The target is the U6 snRNA-associated Sm-like protein LSm3, from Saccharomycetales.

Target sequence: MSTIQAEQQQDQQPLDLIRFQLDEYVLVKLRGARELKGKLQGYDSHCNMVLSDAEETIYTSNEDDDSENTSEEPIVKKTAMVFVRGDSVILISPIQ

Starting minibinder: SSYLKEFIKKLKKMAEELPDPEDKEGFAEFLESLLEDLEENLPDEEDVKEAMEMLEEIIKALKQ

The two are predicted to dock like this:
């Protein structure tokens, strides 16, 4: 495991999870063919996290349409804030 | 500060909207971790104490 400098704890402000200026959008790949895009508002040491302005994409098995162009449209849910369990997370990556 | 309380009010709304017991359990764990982080890393001020009390209430409700 590579150990590197943790970010420093500087001032008395709340952990960055509450900082309004963070505007960092992330893509979170979840187990079960799901993805979330949203602004990371906070997380803990177990990778539980809260995203705001979130868009969840759920890729479904293709059962509906029979045709060859049946990349069945995924289910998209938009939520002002969403909680993500850390044990569901495969990958987190910054976007934009 | 007031941003912390507003954030926790949003967390309360999320907790009320979680339908699955498993999601409620995970959210309670997240809120417990947040409580620990606040206790360890923030000054012992009234705003932080009030926020922590609100979190404790949310956690209790999630476990019922």
């Amino acid at each position: 495991m590579s150990t590197i400098q943790a970010e420093q704890q500087q001032d008395q402000q709340p952990l960055d999870l509450i900082r309004f200026q963070l505007d960092e959008y992330v893509l979170v790949k979840l187990r079960g063919a799901r993805e979330l895009k949203g602004k990371l508002q906070g997380y803990d040491s177990h990778c539980n996290m809260v995203l705001s302005d979130a868009e969840e994409t759920i890729y479904t098995s293709n059962e509906d349409d029979d045709s060859e162009n049946t990349s069945e449209e995924p289910i998209v849910k938009k939520t002002a804030m969403v909680f993500v369990r850390g044990d569901s997370v495969i990958l987190i990556s910054p976007i934009q | 500060s007031s941003y912390l309380k507003e954030f926790i009010k949003k967390l309360k709304k999320m907790a009320e909207e979680l339908p699955d017991p498993e999601d409620k359990e995970g959210f309670a764990e997240f809120l417990e971790s947040l409580l620990e982080d606040l206790e360890e890393n923030l000054p012992d001020e009234e705003d932080v104490k009030e926020a922590m009390e609100m979190l404790e209430e949310i956690i209790k409700a999630l476990k019922q």

However plausible they look, the structures and binding effects described here are computed predictions, not measurements.

## Variant 1: Y3F/L4Y/F7L/N41E

Does Y3F/L4Y/F7L/N41E raise, lower or preserve predicted binding? It lowers it, so the starting sequence remains the working design. Of these binder residues, only Phe7 in helix 1 reaches the target, grazing Gln41 and Met81. The variant cannot be placed reliably, and the loss cannot be pinned on any one mutation.

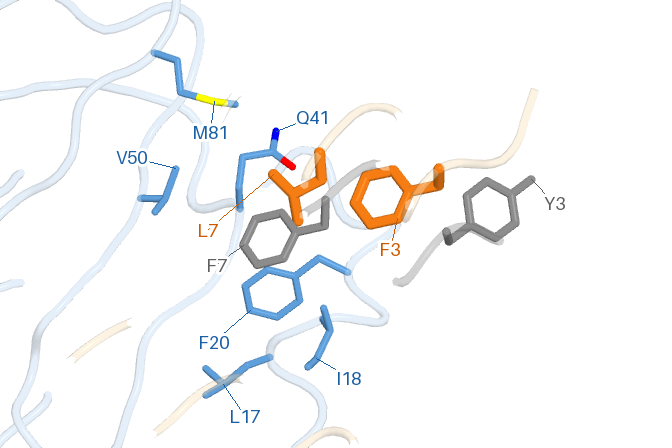
F7L and Y3F near target Phe20, Gln41 and Met81, with old side chains gray, new ones orange and target residues blue. In every panel, a dashed line is a polar contact in that particular model; only those that persist from model to model count as bonds in the text.

## Variant 2: F27Y/E29K

Does F27Y/E29K favour or disfavour binding? It is predicted to disfavour it. In the binder's helix 2, Phe27 rests against target Phe83, while Glu29 has no lasting partner. Burying a tyrosine hydroxyl could be costly, but with a second mutation and no trustworthy pose, that is conjecture.

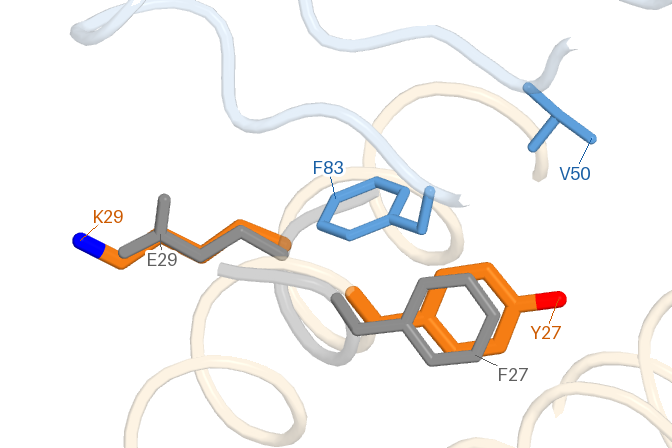
F27Y and E29K with target Val50 and Phe83.

## Variant 3: M14V/E29L/F30A/S33R

Is M14V/E29L/F30A/S33R an improvement or a regression? A regression in predicted binding. Binder Met14 normally lies against target Val50, Met81, Val82 and Phe83, and binder Phe30 against target Tyr43, Asp44, Asn48, Val50 and Phe83. Shrinking both probably hollows out the interface, although the variant gives no dependable structure and the other mutations may contribute.

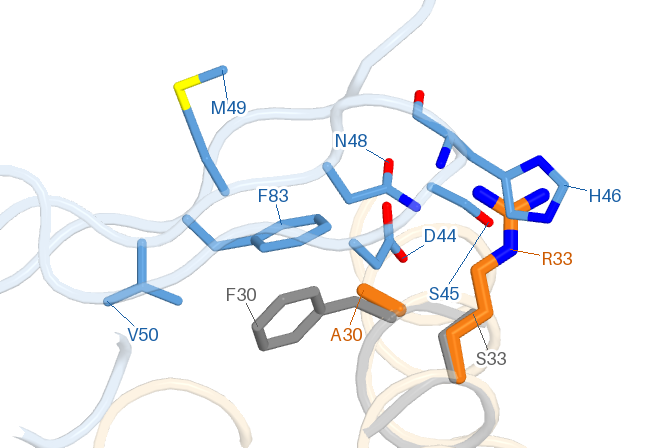
F30A and S33R laid onto the earlier pose, near target Asp44, His46, Val50 and Phe83.

## Variant 4: K10W

What does K10W do to binding? It lowers it, according to the prediction. Binder Lys10, in helix 1, leans on target Met81, presumably through the hydrocarbon part of its flexible side chain. A rigid, bulky tryptophan may fit less easily, though its placement is too uncertain to tell.

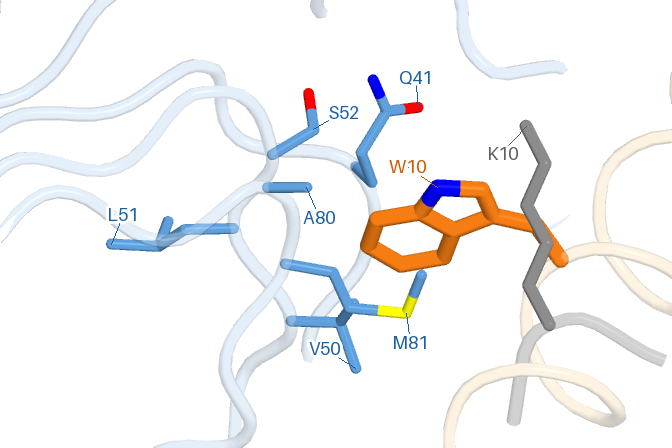
K10W beside target Gln41, Val50 and Met81.

## Variant 5: F27Y/N41L

Is binding favoured or disfavoured by F27Y/N41L? Disfavoured, as modelled. Binder Asn41, at the end of helix 2, has no steady contact to lose, whereas Phe27 meets target Phe83. Both variants carrying Tyr27 lack a convincing pose, which casts suspicion on the hydroxyl, but neither tests it alone.

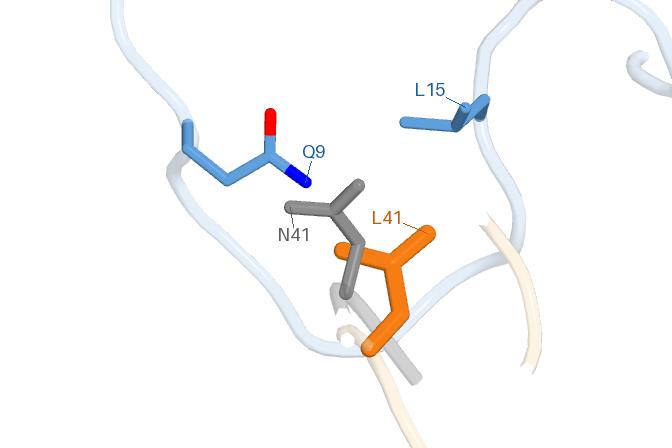
N41L laid onto the earlier pose, with target Gln9 and Leu15.

## Variant 6: N41E

Does N41E alone improve on the working design or fall behind it? Neither; predicted binding is on par, and the mutation is set aside. Unlike the asparagine, the glutamate brushes target Pro14, and binder Leu42 gains contact with target Leu15. The neutral result suggests that variant 1's loss involves its helix 1 mutations.

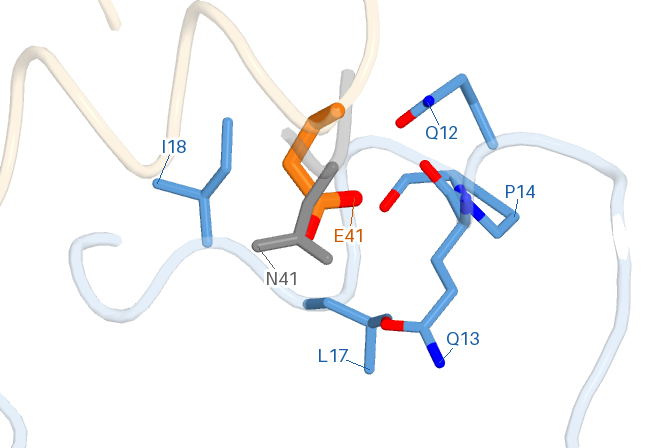
N41E near target Pro14 and Leu17, with the old binder laid onto the new pose.

## Variant 7: G26A

Does G26A raise, lower or preserve predicted binding? It raises it, and this variant becomes the working design. Binder Gly26, in helix 2, only skims target Phe83 and Arg85, whereas alanine sets a methyl group against the Phe83 ring. Binder Asp23 also gains a salt bridge to target Arg85, and binder Phe30 reaches target Met49. Alanine probably fills a small gap, and it may also steady the helix, since it suits that shape better than glycine.

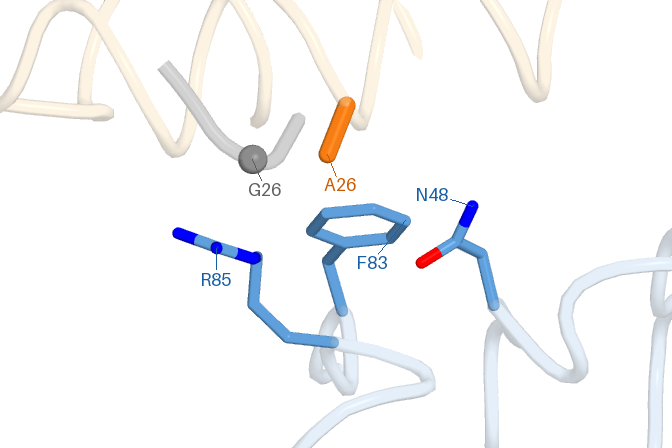
G26A with target Asn48, Phe83 and Arg85.

## Variant 8: S33N

Does S33N work for or against binding? Against it, in the prediction. In the working design, Ser33 on helix 2 hydrogen-bonds to target Arg19. Asparagine loses that bond and merely grazes target Asp44, while binder Phe30 parts from target Met49. The longer side chain may put its polar group in the wrong place for the arginine.

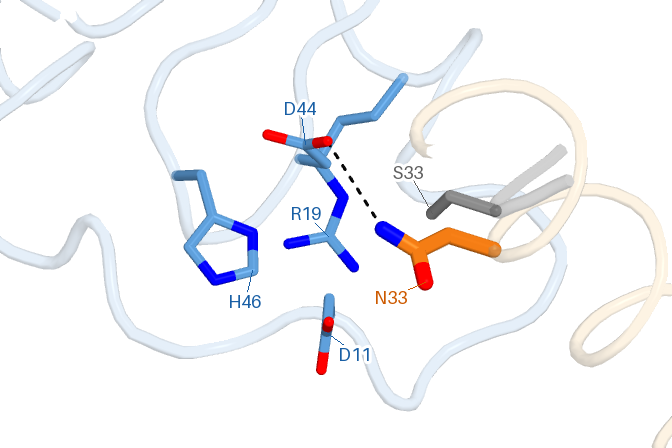
S33N among target Arg19, Asp44 and His46.

## Variant 9: S33W

Is S33W a step forward or back? A step back for predicted binding, so serine stays. Tryptophan spreads over target Asp16, Tyr43 and Asp44, and binder Asp37 comes against target Arg19. However, the serine's hydrogen bond is gone, as is binder Phe30's contact with target Met49. Both replacements suggest that a small, well-placed polar group is worth more here than added bulk.

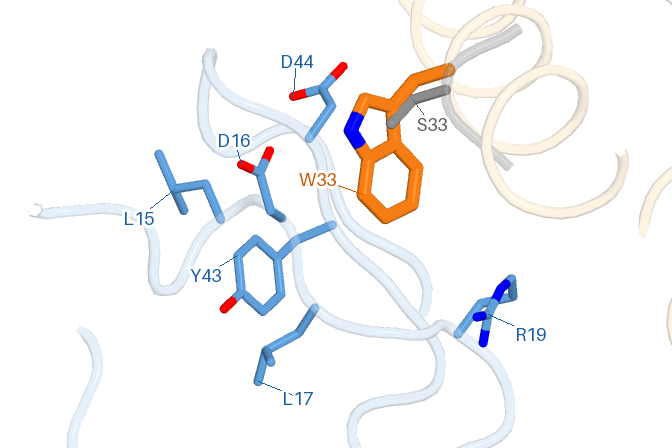
S33W with target Asp16, Arg19, Tyr43 and Asp44.

## Variant 10: L4R/D23P

Does binding rise, fall or hold with L4R/D23P? It is computed to fall. Early in helix 2, Pro23 gives up the aspartate's salt bridge and only skims target Phe83 and Arg85. Binder Arg4 brushes target Ile18 and Gln21, where leucine had no steady partner. The pose shifts, with binder Leu34 meeting target Ile18 and binder Phe30 leaving target Met49. The missing salt bridge is a plausible cause, though it is not isolated.

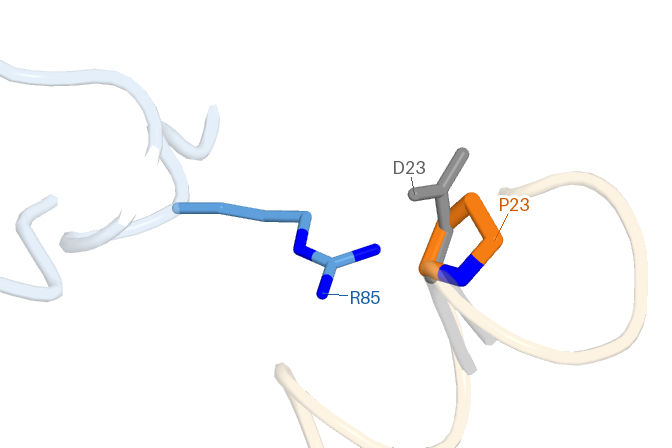
D23P beside target Arg85.

## Variant 11: L34N

Does L34N favour or disfavour predicted binding? It does neither, and leucine is retained. Either side chain at this helix 2 position sits against target Phe20, so a hydrophobic one seems dispensable. Binder Leu11, Ala26 and Leu38 gain contacts with target Met81, Arg85 and Ile18 respectively, with no net benefit.

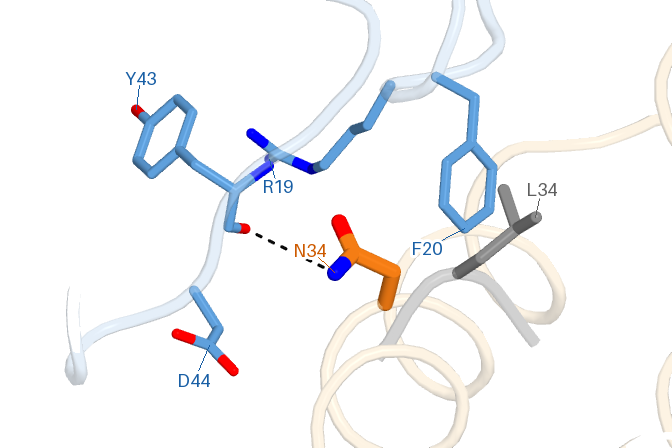
L34N near target Arg19 and Phe20, with the old binder laid onto the new pose.

## Variant 12: L42F

Is L42F an improvement or a regression? Neither; modelled binding is level, and the mutation is not kept. This binder loop position touches target Pro14 in the starting design, but it now has no lasting contact as either leucine or phenylalanine. A new contact between binder Leu4 and target Phe20 makes no evident difference.

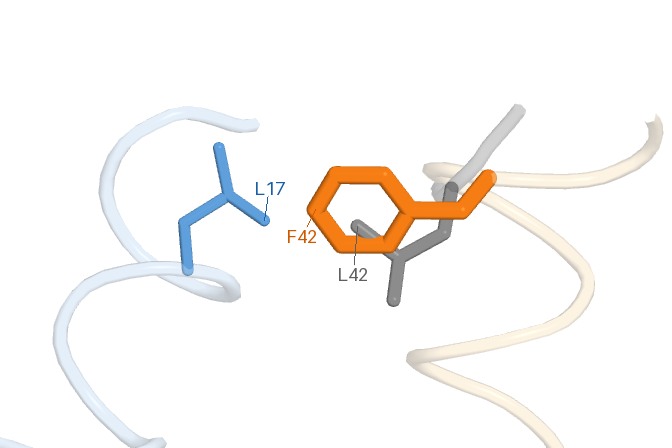
L42F with target Leu17.

## Variant 13: D23Q/F30I

Does D23Q/F30I raise, lower or preserve predicted binding? It lowers it sharply. In the working design, Phe30 nestles among target Phe20, Gly42, Tyr43, Asp44, Asn48, Met49, Val50 and Phe83, and binder Asp23 pairs with target Arg85. Branched isoleucine is unlikely to match a broad, flat ring, and neutral glutamine cannot form a salt bridge. No reliable pose emerges, and each mutation's share of the loss is unknown.

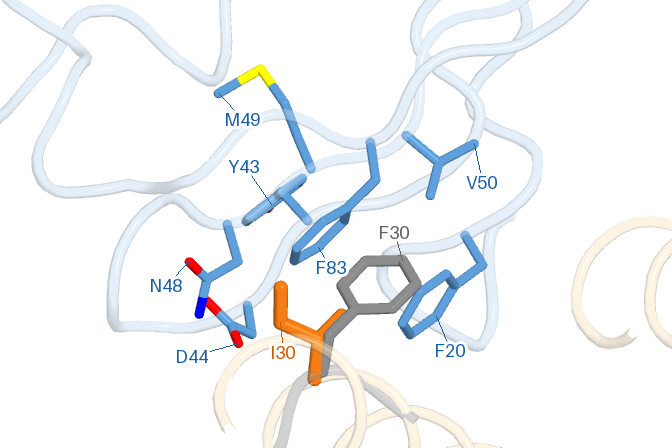
F30I laid onto the earlier pose, among target Phe20, Tyr43, Val50 and Phe83.

## Variant 14: E22K/K24R

Is binding favoured or disfavoured by E22K/K24R? Favoured, by prediction, and both helix 2 mutations join the working design. Binder Lys22 lies against target Arg85, which the glutamate only grazed, while position 24 stays off the target. Binder Ala26 also settles against that arginine, and binder Leu4 meets target Phe20.

Closer packing may help, but the contacts do not fully explain the gain: the lysine brings two positive charges together, and binder Phe30 loses target Met49. Losing that last contact is therefore not necessarily a bad sign.

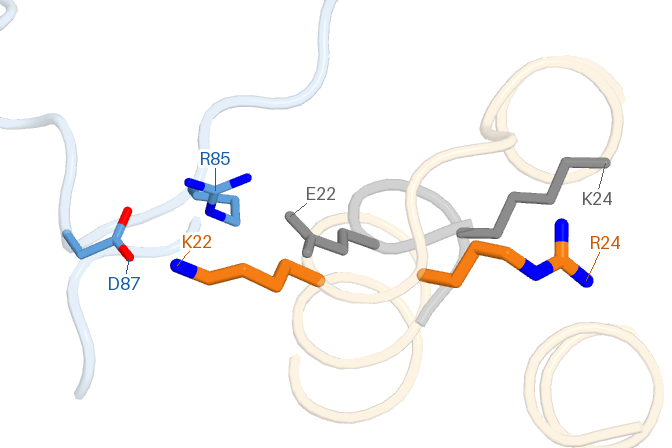
E22K and K24R with target Arg85 and Asp87.

## Variant 15: E36R

Does E36R do better or worse than the working design? Predicted binding is about the same, so glutamate stays. Neither side chain at this helix 2 position engages the target, which probably explains why reversing the charge matters so little. Binder Leu4 slips off target Phe20 at no apparent cost.

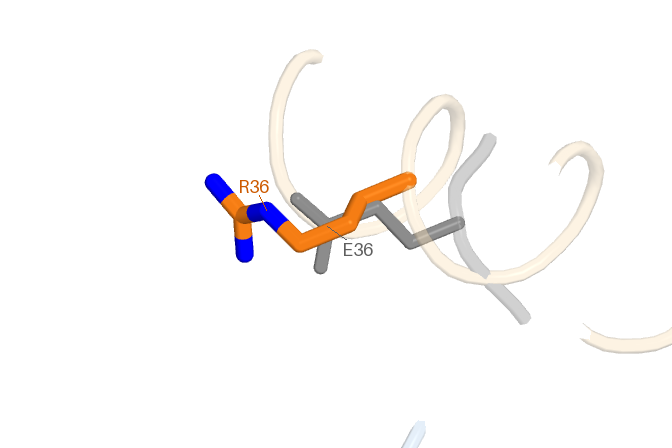
E36R, with no target residue close enough to be drawn.

## Variant 16: E29V/L35K/L38V/N41E

Does binding rise, fall or hold with E29V/L35K/L38V/N41E? It is predicted to rise, and all four helix 2 mutations are carried forward. Binder Val29 keeps the glutamate's light touch on target Asp44 and Asn48 and adds His46. Binder Glu41 brushes target Asp16 as well as Leu17, which the asparagine already reached. Position 35 stays out of contact, while binder Val38 and Leu4 lose touch with target Phe20.

Removing a negative charge near target Asp44 might ease repulsion. Yet variants 2 and 3 also remove it, alongside other mutations, and fare worse, so the source of the gain remains open.

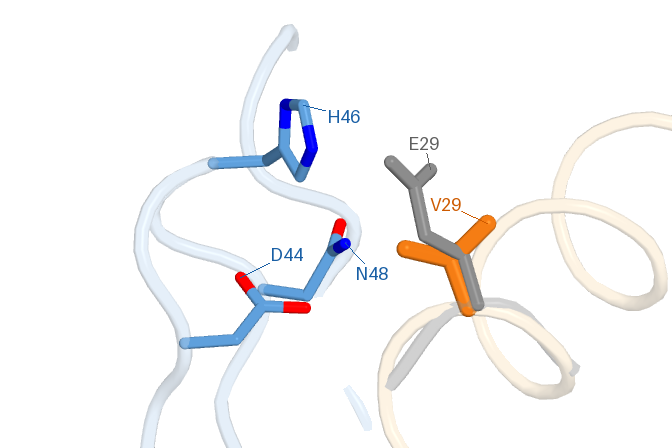
E29V near target Asp44, His46 and Asn48.

## Variant 17: K49D

Does K49D favour or disfavour binding? It does neither in the prediction, and lysine is kept. Position 49 lies in the binder's helix 3 and holds no target contact with either charge. Binder Phe7 picks up target Leu15, without a clear effect.

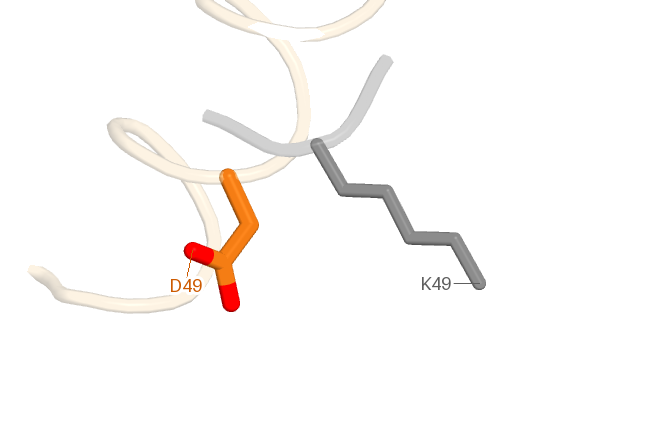
K49D, with no target residue near enough to show.

## The final design and what LSm3 wants

The best design is variant 16, which carries E22K/K24R/G26A/E29V/L35K/L38V/N41E relative to the start. Its predicted binding is far better than the starting design's, and its interface is modelled with confidence.

Final sequence: SSYLKEFIKKLKKMAEELPDPKDREAFAVFLESLKEDVEEELPDEEDVKEAMEMLEEIIKALKQ

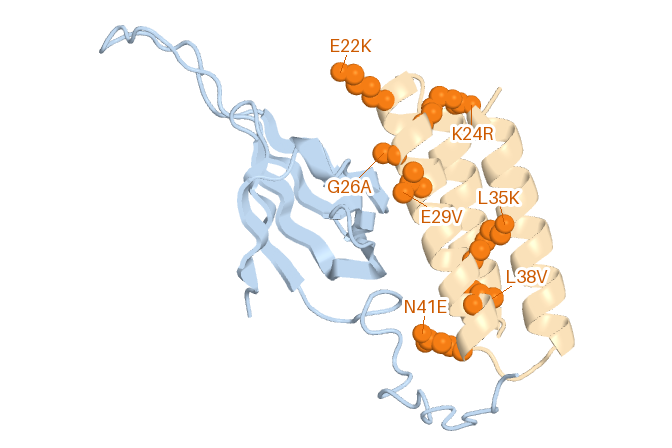
The final complex, with the target pale blue, the binder pale orange and side chains that differ from the start as orange spheres.

The predictions favour a hydrophobic face, built from two helices, over the target strands bearing Val50, Met81 and Phe83. The binder's helix 1 supplies Phe7, Leu11, Met14 and the long side chain of Lys10. Helix 2 sets Ala26 and Phe27 against target Phe83, and its Phe30 ring spans target Gly42, Tyr43, Asn48, Met49, Val50 and Phe83. Alanine in place of glycine at position 26 is the only gain traced to a single mutation.

Around that core, the predictions favour acidic partners for the target's arginines: binder Asp23 for Arg85, and binder Asp37 for Arg19. They also prefer serine to asparagine or tryptophan at binder position 33. Binder Lys22, lying along target Arg85, and Val29 belong to the best design, but their individual worth is unresolved.

The clearest things to avoid are tryptophan at binder positions 10 and 33 and asparagine at 33. Shrinking Met14 or Phe30, adding a hydroxyl to Phe27 and removing Asp23's charge also look risky, though that evidence comes from combined mutations. Binder positions 34, 36, 41, 42 and 49 each accept the single substitution tried with little change in predicted binding.